# Side-chain changes in a minibinder against a bacterial putative peroxidase

The target was a putative peroxidase from bacteria.

Target sequence: MARIKVIDQIEATGRLKEIYDDLIQKRGQLAEVHKIQSLRPESIVKHIDLYMEIMFSKSELSRAEREMMAIVTSVSNNCHYCQIHHSQALNNYWKDEERLLKLRNNYFNANLSDRELLLCRFAENLTIKPDDFKEPDIIDNLKKTGLSDEAILDATLVVAYFNFVNRIVLSLGVNLENNQGTGYKY

Starting binder sequence: QEELTQEELFDIFDGEMDFLDDILDILEELIAETPPGSEANQRFQAAYEVVLQIYNELAEEMYESLPFGV

A model of the two together, with the target as the first chain:
Amino acid sequence: MARIKVIDQIEATGRLKEIYDDLIQKRGQLAEVHKIQSLRPESIVKHIDLYMEIMFSKSELSRAEREMMAIVTSVSNNCHYCQIHHSQALNNYWKDEERLLKLRNNYFNANLSDRELLLCRFAENLTIKPDDFKEPDIIDNLKKTGLSDEAILDATLVVAYFNFVNRIVLSLGVNLENNQGTGYKY
Amino acid sequence: QEELTQEELFDIFDGEMDFLDDILDILEELIAETPPGSEANQRFQAAYEVVLQIYNELAEEMYESLPFGV
């Protein structure tokens, strides 16, 4: 399924084994999105460090808002892997699977606030047309909701990060893990 | 003792993160309201740094306790 060689835990040696063992000890198993980077072990470490800073740091954007943008970005790129994982993450906050389906199908139907709609529109537009800053100016509209320059940078980093990971997943053929069920019959 | 479900554990971590967020917001306001360089301002900045360190450590624990994904 993956389009390049993936070194599994059983085969891992040296630095990769250390990284894999640490992830399994701390999180219980290896994510396929990390395993696809196994030929460059340090890239896994730096990827997780970047993800933590972008998605969990202190921000004017709530963690739920960042997950919401992750989903909209992943829908815009047609990345099923990231949609599933980050729908699960957002559902820790929303606890409403019907609302999540509406977000994925058409975020206008997900009962979002004005600010949340602008963040979703920002995520979609930056993903689909990153060089199109024509009217209406989405950045100016985000500022009008009261978001600081720091928060707008945070939103930009979320969308850019998910464009980065969506492309890895799509180009290299990363499939859902067995325990997620979407790639397999139940 | 009962073993916490993953959802219950997440809600606990999320609540702790939200509490620390509120403390950081209060400290930001106190820093902004005190004269730069005053003893009070310096104490609020020091407190902010300590609370932020705890926040970052908790965020890492939260990530490690959740199902994988990215």

All structures and binding effects described here were inferred by computation, and none was observed in an experiment.

Mutant 1. The starting binder served as the reference, the best design so far, and received the change Asp18Phe. Asp18, in its first helix, had formed a salt bridge with target Arg63. With this change, the binder was predicted to bind the target less well. Phe18 found no steady partner, binder Asp14 and Met17 also lost hold of Arg63, and binder Tyr55 lost its hydrogen bond to the backbone of target Phe56. Removing a polar partner of the arginine probably loosened the surrounding patch. The reference was kept.

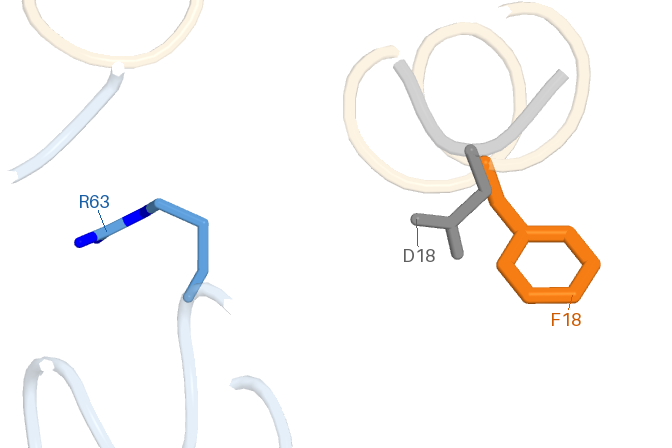
Asp18Phe near target Arg63, with the old side chain in gray, the new one in orange and target residues in blue. Dashes in these pictures mark polar contacts in a single prediction; the text follows the consensus of the predictions, so the two can differ.

Mutant 2. Glu7Asp and Tyr55Phe were made together. Glu7, in the first helix, had rested against target Lys95, while Tyr55, in the second, had packed on target Ser57 and Lys58 and hydrogen-bonded to the Phe56 backbone. In a word, the predicted effect was neutral. The shorter Asp7 only grazed target Asn92, and Phe55 kept the packing but, lacking a hydroxyl, gave up the hydrogen bond. Neither that bond nor the reach of Glu7 appeared essential. The reference stood.

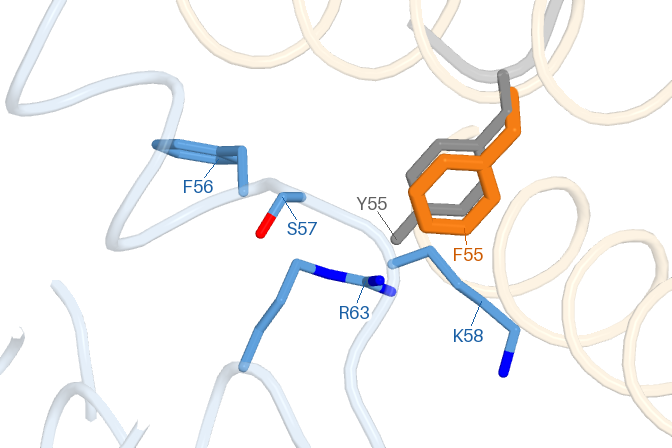
Tyr55Phe with target Phe56, Ser57, Lys58 and Arg63.

Mutant 3. Phe10Leu was combined with Tyr63Phe. Phe10, in the first helix, had lain against target Asn92 and Tyr93. Binder Tyr63, in the second, had hydrogen-bonded to target Arg27 and packed against it, Ile48, Tyr51, Met52 and Phe56. Against the target, this variant was predicted to perform far worse than the reference. Leu10 no longer reached Tyr93, and Phe63 lost Phe56 and bonded to Arg27 through backbone instead. The salt bridge from binder Asp21 to target Lys58 also disappeared. Poorer packing at both aromatic sites was a plausible cause, but the blame could not be divided, and both changes were dropped.

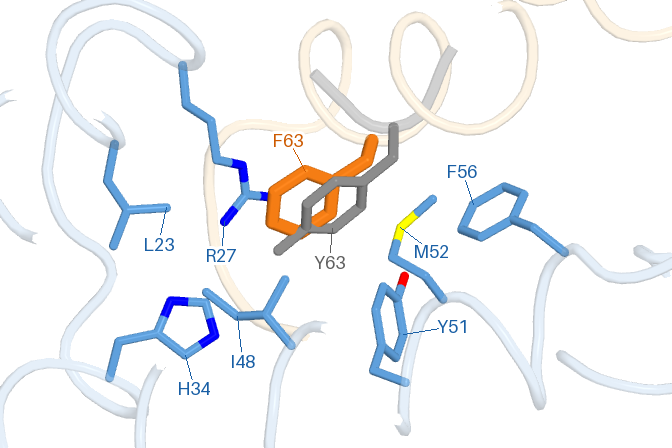
Tyr63Phe among target Arg27, Ile48, Tyr51, Met52 and Phe56.

Mutant 4. Tyr55Trp enlarged the binder ring that lay on target Ser57 and Lys58 and bonded to the backbone of Phe56. With tryptophan there, binding was expected to weaken. Trp55 preserved all these contacts, yet binder Asp14 lost target Arg63 and Tyr93, and binder Met17 lost Arg63. The bulkier indole may have been accommodated at the expense of the first helix. Tyrosine was retained.

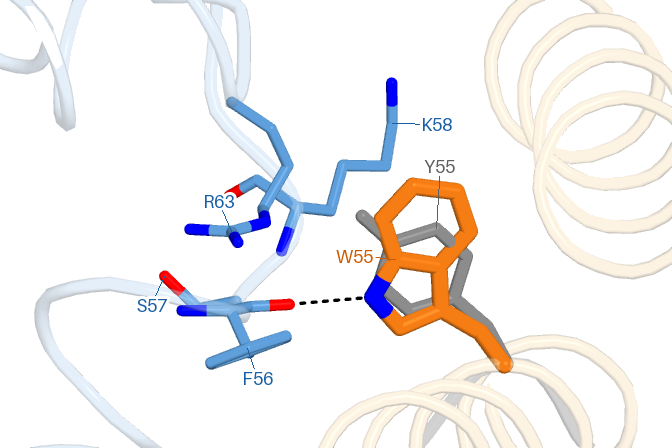
Tyr55Trp with target Phe56, Ser57, Lys58 and Arg63.

Mutant 5. Tyr55Phe was next paired with Gly69Glu. Tyr55 had contacted target Phe56, Ser57 and Lys58, whereas Gly69, in the binder's C-terminal loop, had only brushed target Arg27, Ala31, Val33, Tyr81 and His85. The computed result was best summed up as neutral. Phe55 again packed without the hydrogen bond, and Glu69 made only glancing contact with target Arg27, His34 and His86. The added carboxylate formed no salt bridge and so presumably offered little. Neither change was adopted.

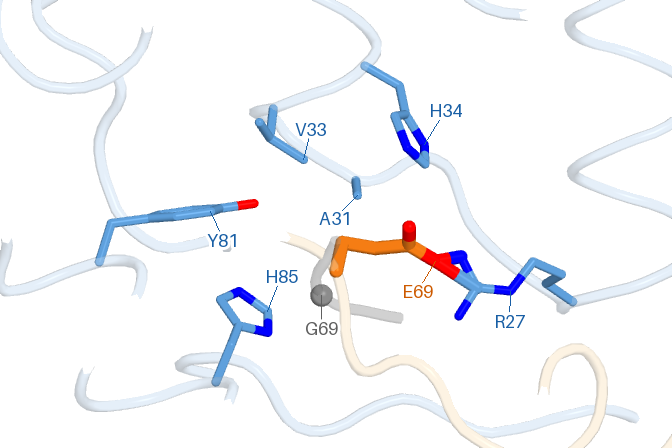
Gly69Glu near target Arg27, Ala31, Val33, His34, Tyr81 and His85.

Mutant 6. Glu7Arg and Asp18Met replaced acidic residues of the first helix that had met target Lys95 and Arg63, respectively. This variant was predicted to perform worse than the reference. Arg7 still packed on Lys95 but brought like charges together. Met18 had no lasting contact, and the same neighboring interactions vanished as with Asp18Phe. That resemblance pointed to the nonpolar residue at position 18, although repulsion at position 7 may have contributed. The pair was discarded.

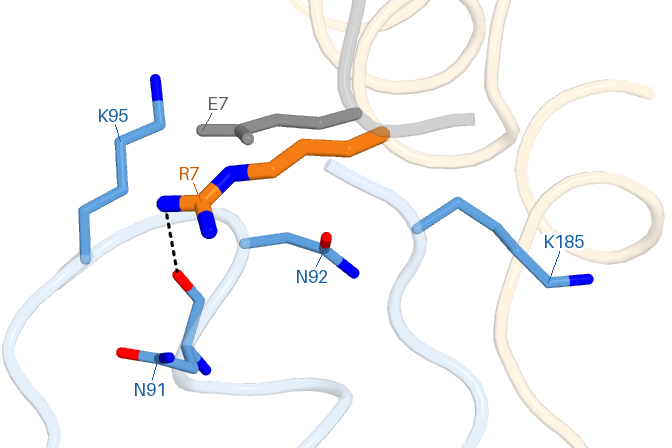
Glu7Arg near target Asn91, Asn92, Lys95 and Lys185.

Mutant 7. Glu60Asp shortened a side chain in the second helix that had scarcely reached target Met52. With this change, the binder was expected to bind equally well. Asp60 was just as marginal a neighbor of Met52, probably because neither acid had much to offer a hydrophobic side chain. The reference was unchanged.

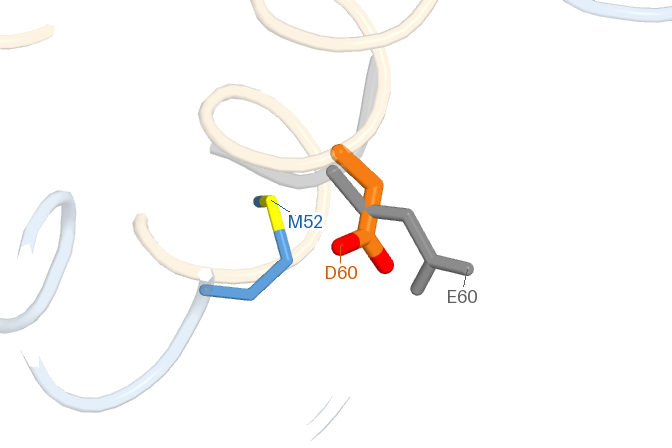
Glu60Asp beside target Met52.

Mutant 8. Val70Pro altered the binder's terminal residue, which had nestled against target His47, Tyr51, His86, Tyr161 and Val165. The one-word verdict of the prediction was neutral. Pro70 kept Tyr51 and picked up target Val33 while leaving the others, and binder Asp21 gained packing on target Lys58. The chain end seemed able to settle in more than one way, so its exact contacts probably mattered little. Valine stayed.

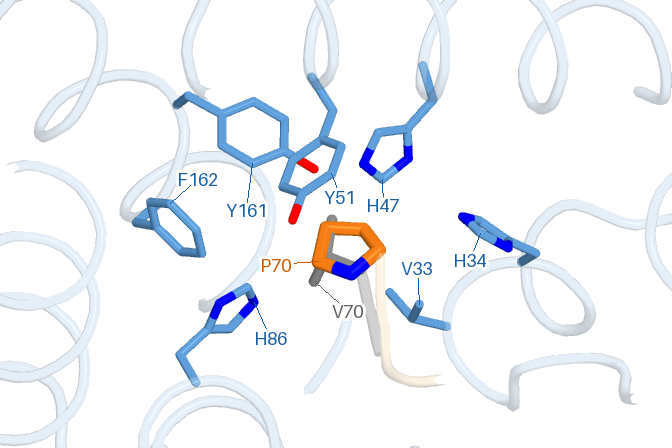
Val70Pro among target Val33, His47, Tyr51, His86 and Tyr161.

Mutant 9. Glu60Trp and Glu64Asn were introduced together in the second helix. Glu60 had hardly touched target Met52, and Glu64 had packed on target Lys26 and formed a salt bridge with it. Against the target, the variant was predicted to outperform the reference. Trp60 packed on target Ile48 and Met52, while Asn64 gave up the salt bridge but lay against both Lys26 and Arg27. Binder Val70 slipped off target His86. Covering hydrophobic surface with the large indole was a likely source of the gain, though neither change was tested alone. Both were carried forward in the new reference.

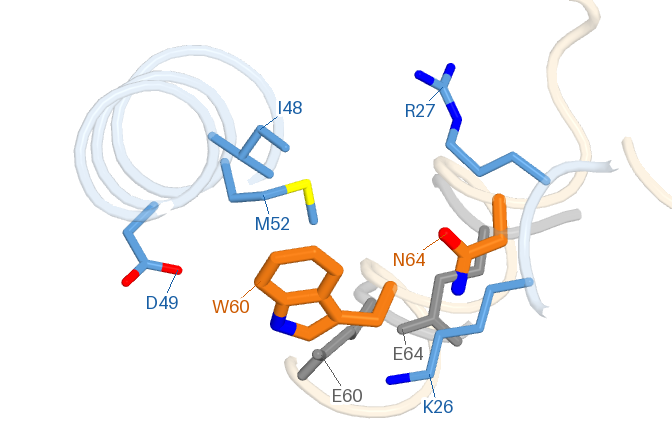
Glu60Trp and Glu64Asn with target Lys26, Arg27, Ile48, Asp49 and Met52.

Mutant 10. The new reference received Asp14Ser and Met62Asp. Asp14, in the first helix, had formed a salt bridge with target Arg63 and packed on Tyr93, while Met62, in the second, had lain on target Phe56 and Arg63. With both changes, the binder was predicted to bind more weakly. Ser14 hydrogen-bonded to Arg63, and Asp62 formed a salt bridge with it while still touching Phe56. However, binder Asp18 lost its own bridge, and binder Tyr55 lost its bond to Phe56 and its packing on Ser57. Relocating the charge apparently disturbed the network, and a carboxylate may have suited Phe56 less than methionine did. Neither change was kept.

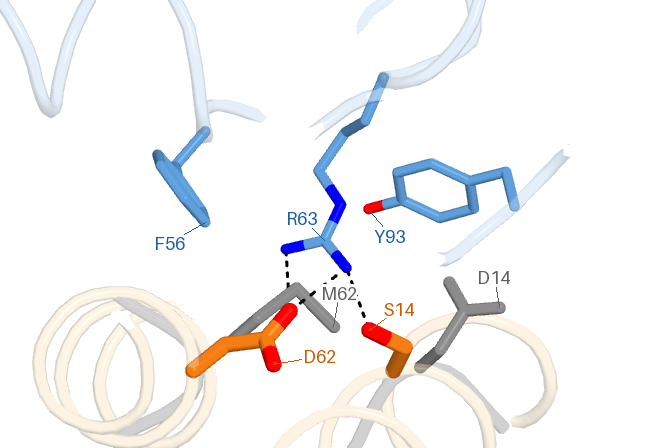
Asp14Ser and Met62Asp with target Phe56, Arg63 and Tyr93.

Mutant 11. Gln6Met and Phe10Asn both fell in the first helix, where Gln6 had skimmed target Asn92 and Tyr184, and Phe10 had packed on Asn92 and Tyr93. Put in a word, the computed outcome was worse. Met6 made no consistent contact, and Asn10 held only Asn92. Binder Met62 and Pro67 also lost their packing on target Arg63 and Tyr184, respectively. As with Leu10, the loss of ring-to-ring contact with Tyr93 was a likely cost, though it was not isolated. The reference remained.

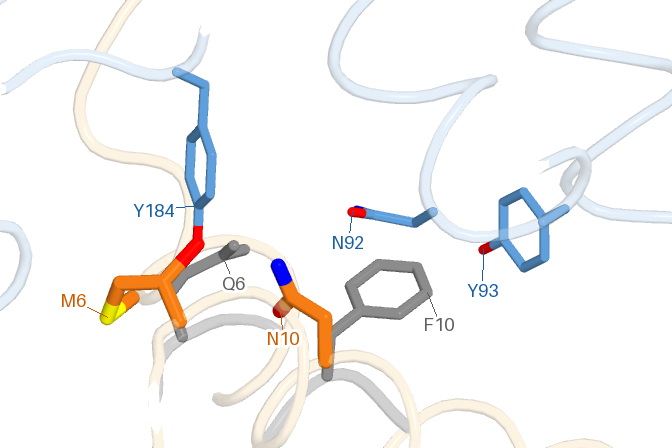
Gln6Met and Phe10Asn near target Asn92, Tyr93 and Tyr184.

Mutant 12. Asp11Glu and Asp25Glu lengthened acids of the first helix that had formed salt bridges with target Lys95 and Lys58, respectively. The variant was predicted to fall short of the reference. Glu11 kept its bridge, but Glu25 had no stable partner, and binder Tyr55 lost its bond to target Phe56. New hydrogen bonds, from binder Asp14 to target Tyr93 and from the Gly69 backbone to target His85, evidently did not compensate. The extra methylene at position 25 may have carried the charge out of register with Lys58. Both aspartates were retained.

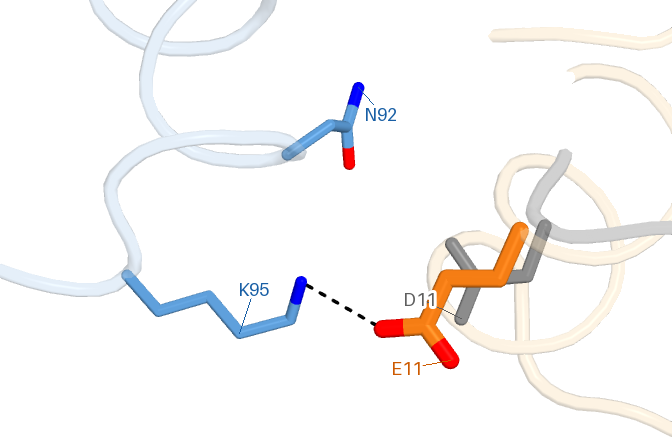
Asp11Glu with target Asn92 and Lys95.

Mutant 13. Phe10Asn was combined with Gly69Ser. Phe10 had covered target Asn92 and Tyr93, and Gly69 had lain loosely near target Arg27, His85 and their neighbors. With these changes, binding was expected to be poorer. Ser69 made a backbone hydrogen bond to Arg27, and binder residues 66 to 68 gained packing. Asn10, however, again missed Tyr93, and binder Asp14, Met17 and Asp18 all let go of target Arg63. Losses along the first helix seemed to outweigh gains in the loop, and the pair was set aside.

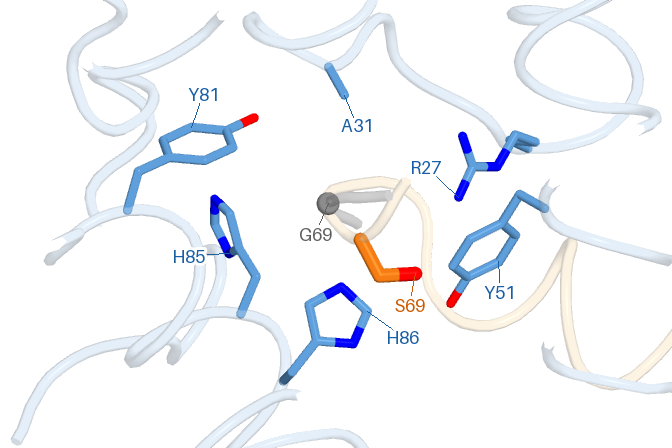
Gly69Ser near target Arg27, Ala31, Tyr51, Tyr81, His85 and His86.

Mutant 14. Tyr63Lys replaced the binder ring that had hydrogen-bonded to target Arg27 and packed among Arg27, Ile48, Tyr51, Met52 and Phe56. In short, the prediction was much worse. Lys63 kept most of these neighbors and hydrogen-bonded to Tyr51, but it lost Ile48 and placed a positive charge beside Arg27. Several surrounding contacts also shifted. A slender, charged side chain was probably ill suited to a largely hydrophobic site bordered by arginine. Tyr63 was kept.

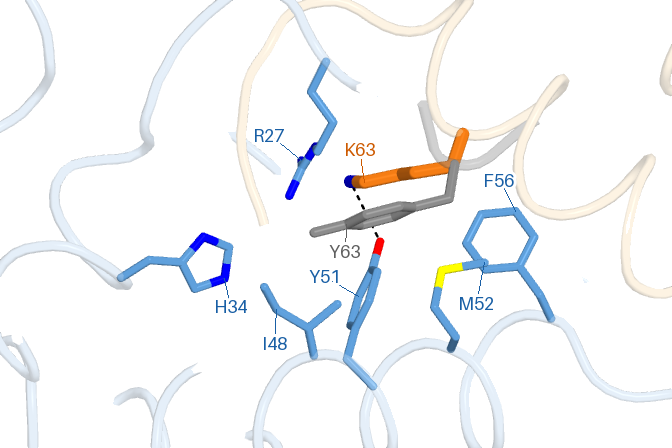
Tyr63Lys among target Arg27, Ile48, Tyr51, Met52 and Phe56.

Mutant 15. Gly69Tyr was made alone, at the loop position that had only lightly touched target Arg27, Ala31, Val33, His34, Tyr81 and His85. Against the target, this variant was predicted to perform better than the reference. Tyr69 packed on target Tyr51, Phe56 and Ala89 and made a backbone hydrogen bond to Arg27. The loop rearranged, with binder Pro67 gaining a backbone bond to Arg27 and binder Phe68 settling on Ala89. Binder Tyr63 left Phe56 and exchanged its earlier bond to Arg27 for a backbone one, while binder Met62 left target Arg63. The new ring probably anchored the loop on hydrophobic surface that glycine could not cover. This mutant became the reference.

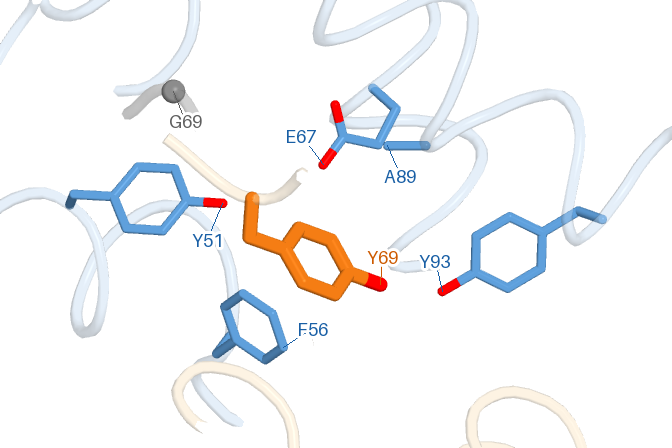
Gly69Tyr with target Tyr51, Phe56, Glu67, Ala89 and Tyr93, the old binder being laid onto the new pose.

Mutant 16. Asp18Asn removed the charge from a binder residue that had formed a salt bridge with target Arg63. With this change, the binder was predicted to bind about as well as before. Asn18 held Arg63 through a hydrogen bond. Set beside the phenylalanine and methionine mutants, this suggested that the position needed a polar partner for the arginine more than a full charge. The reference was kept.

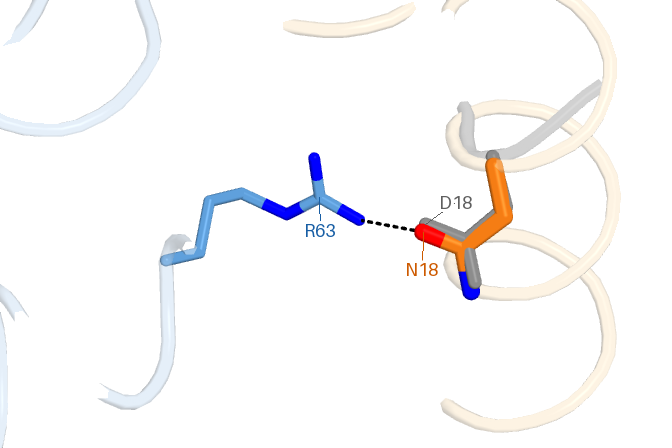
Asp18Asn beside target Arg63.

The best design overall was mutant 15, which carried Glu60Trp, Glu64Asn and Gly69Tyr. It was predicted to bind far better than the starting binder, and its interface was modelled with confidence.

Final binder sequence: QEELTQEELFDIFDGEMDFLDDILDILEELIAETPPGSEANQRFQAAYEVVLQIYNELAWEMYNSLPFYV

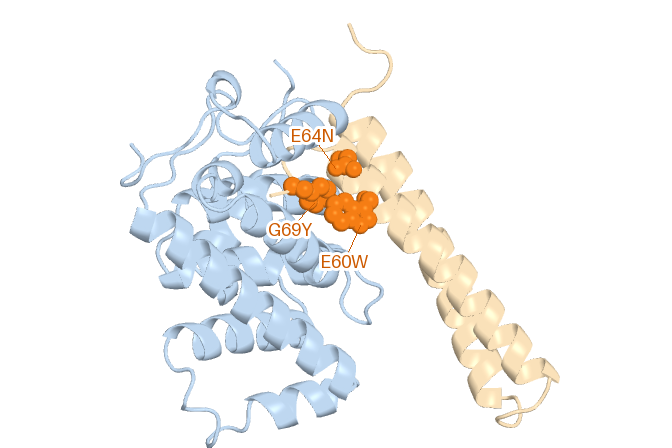
The whole final complex, with the target in pale blue, the binder in pale orange and the side chains that differ from the start as orange spheres.

For this target, the predictions favored aromatic side chains over the hydrophobic surface formed by its Ile48, Tyr51, Met52 and Phe56. Binder Tyr63 and Tyr69 had the clearest support, and Trp60 was favored in company with Asn64, which lay against target Lys26 and Arg27. Binder Phe10 covered target Asn92 and Tyr93, and every mutant that replaced it fared worse, though always alongside another change. Position 55 accepted tyrosine or phenylalanine, while the conservative changes tried at positions 7 and 70 made little difference.

Along the first helix, the predictions favored short acidic or polar side chains facing the target's basic residues: Asp11 at Lys95, Asp14 and either Asp18 or Asn18 at Arg63, and Asp21 and Asp25 at Lys58. They argued against a nonpolar residue at binder position 18, tryptophan at 55 and, most strongly, lysine at 63. Less certainly, because these changes came in pairs, they also discouraged arginine at 7, a longer acid at 25 and moving the charge from 14 to 62.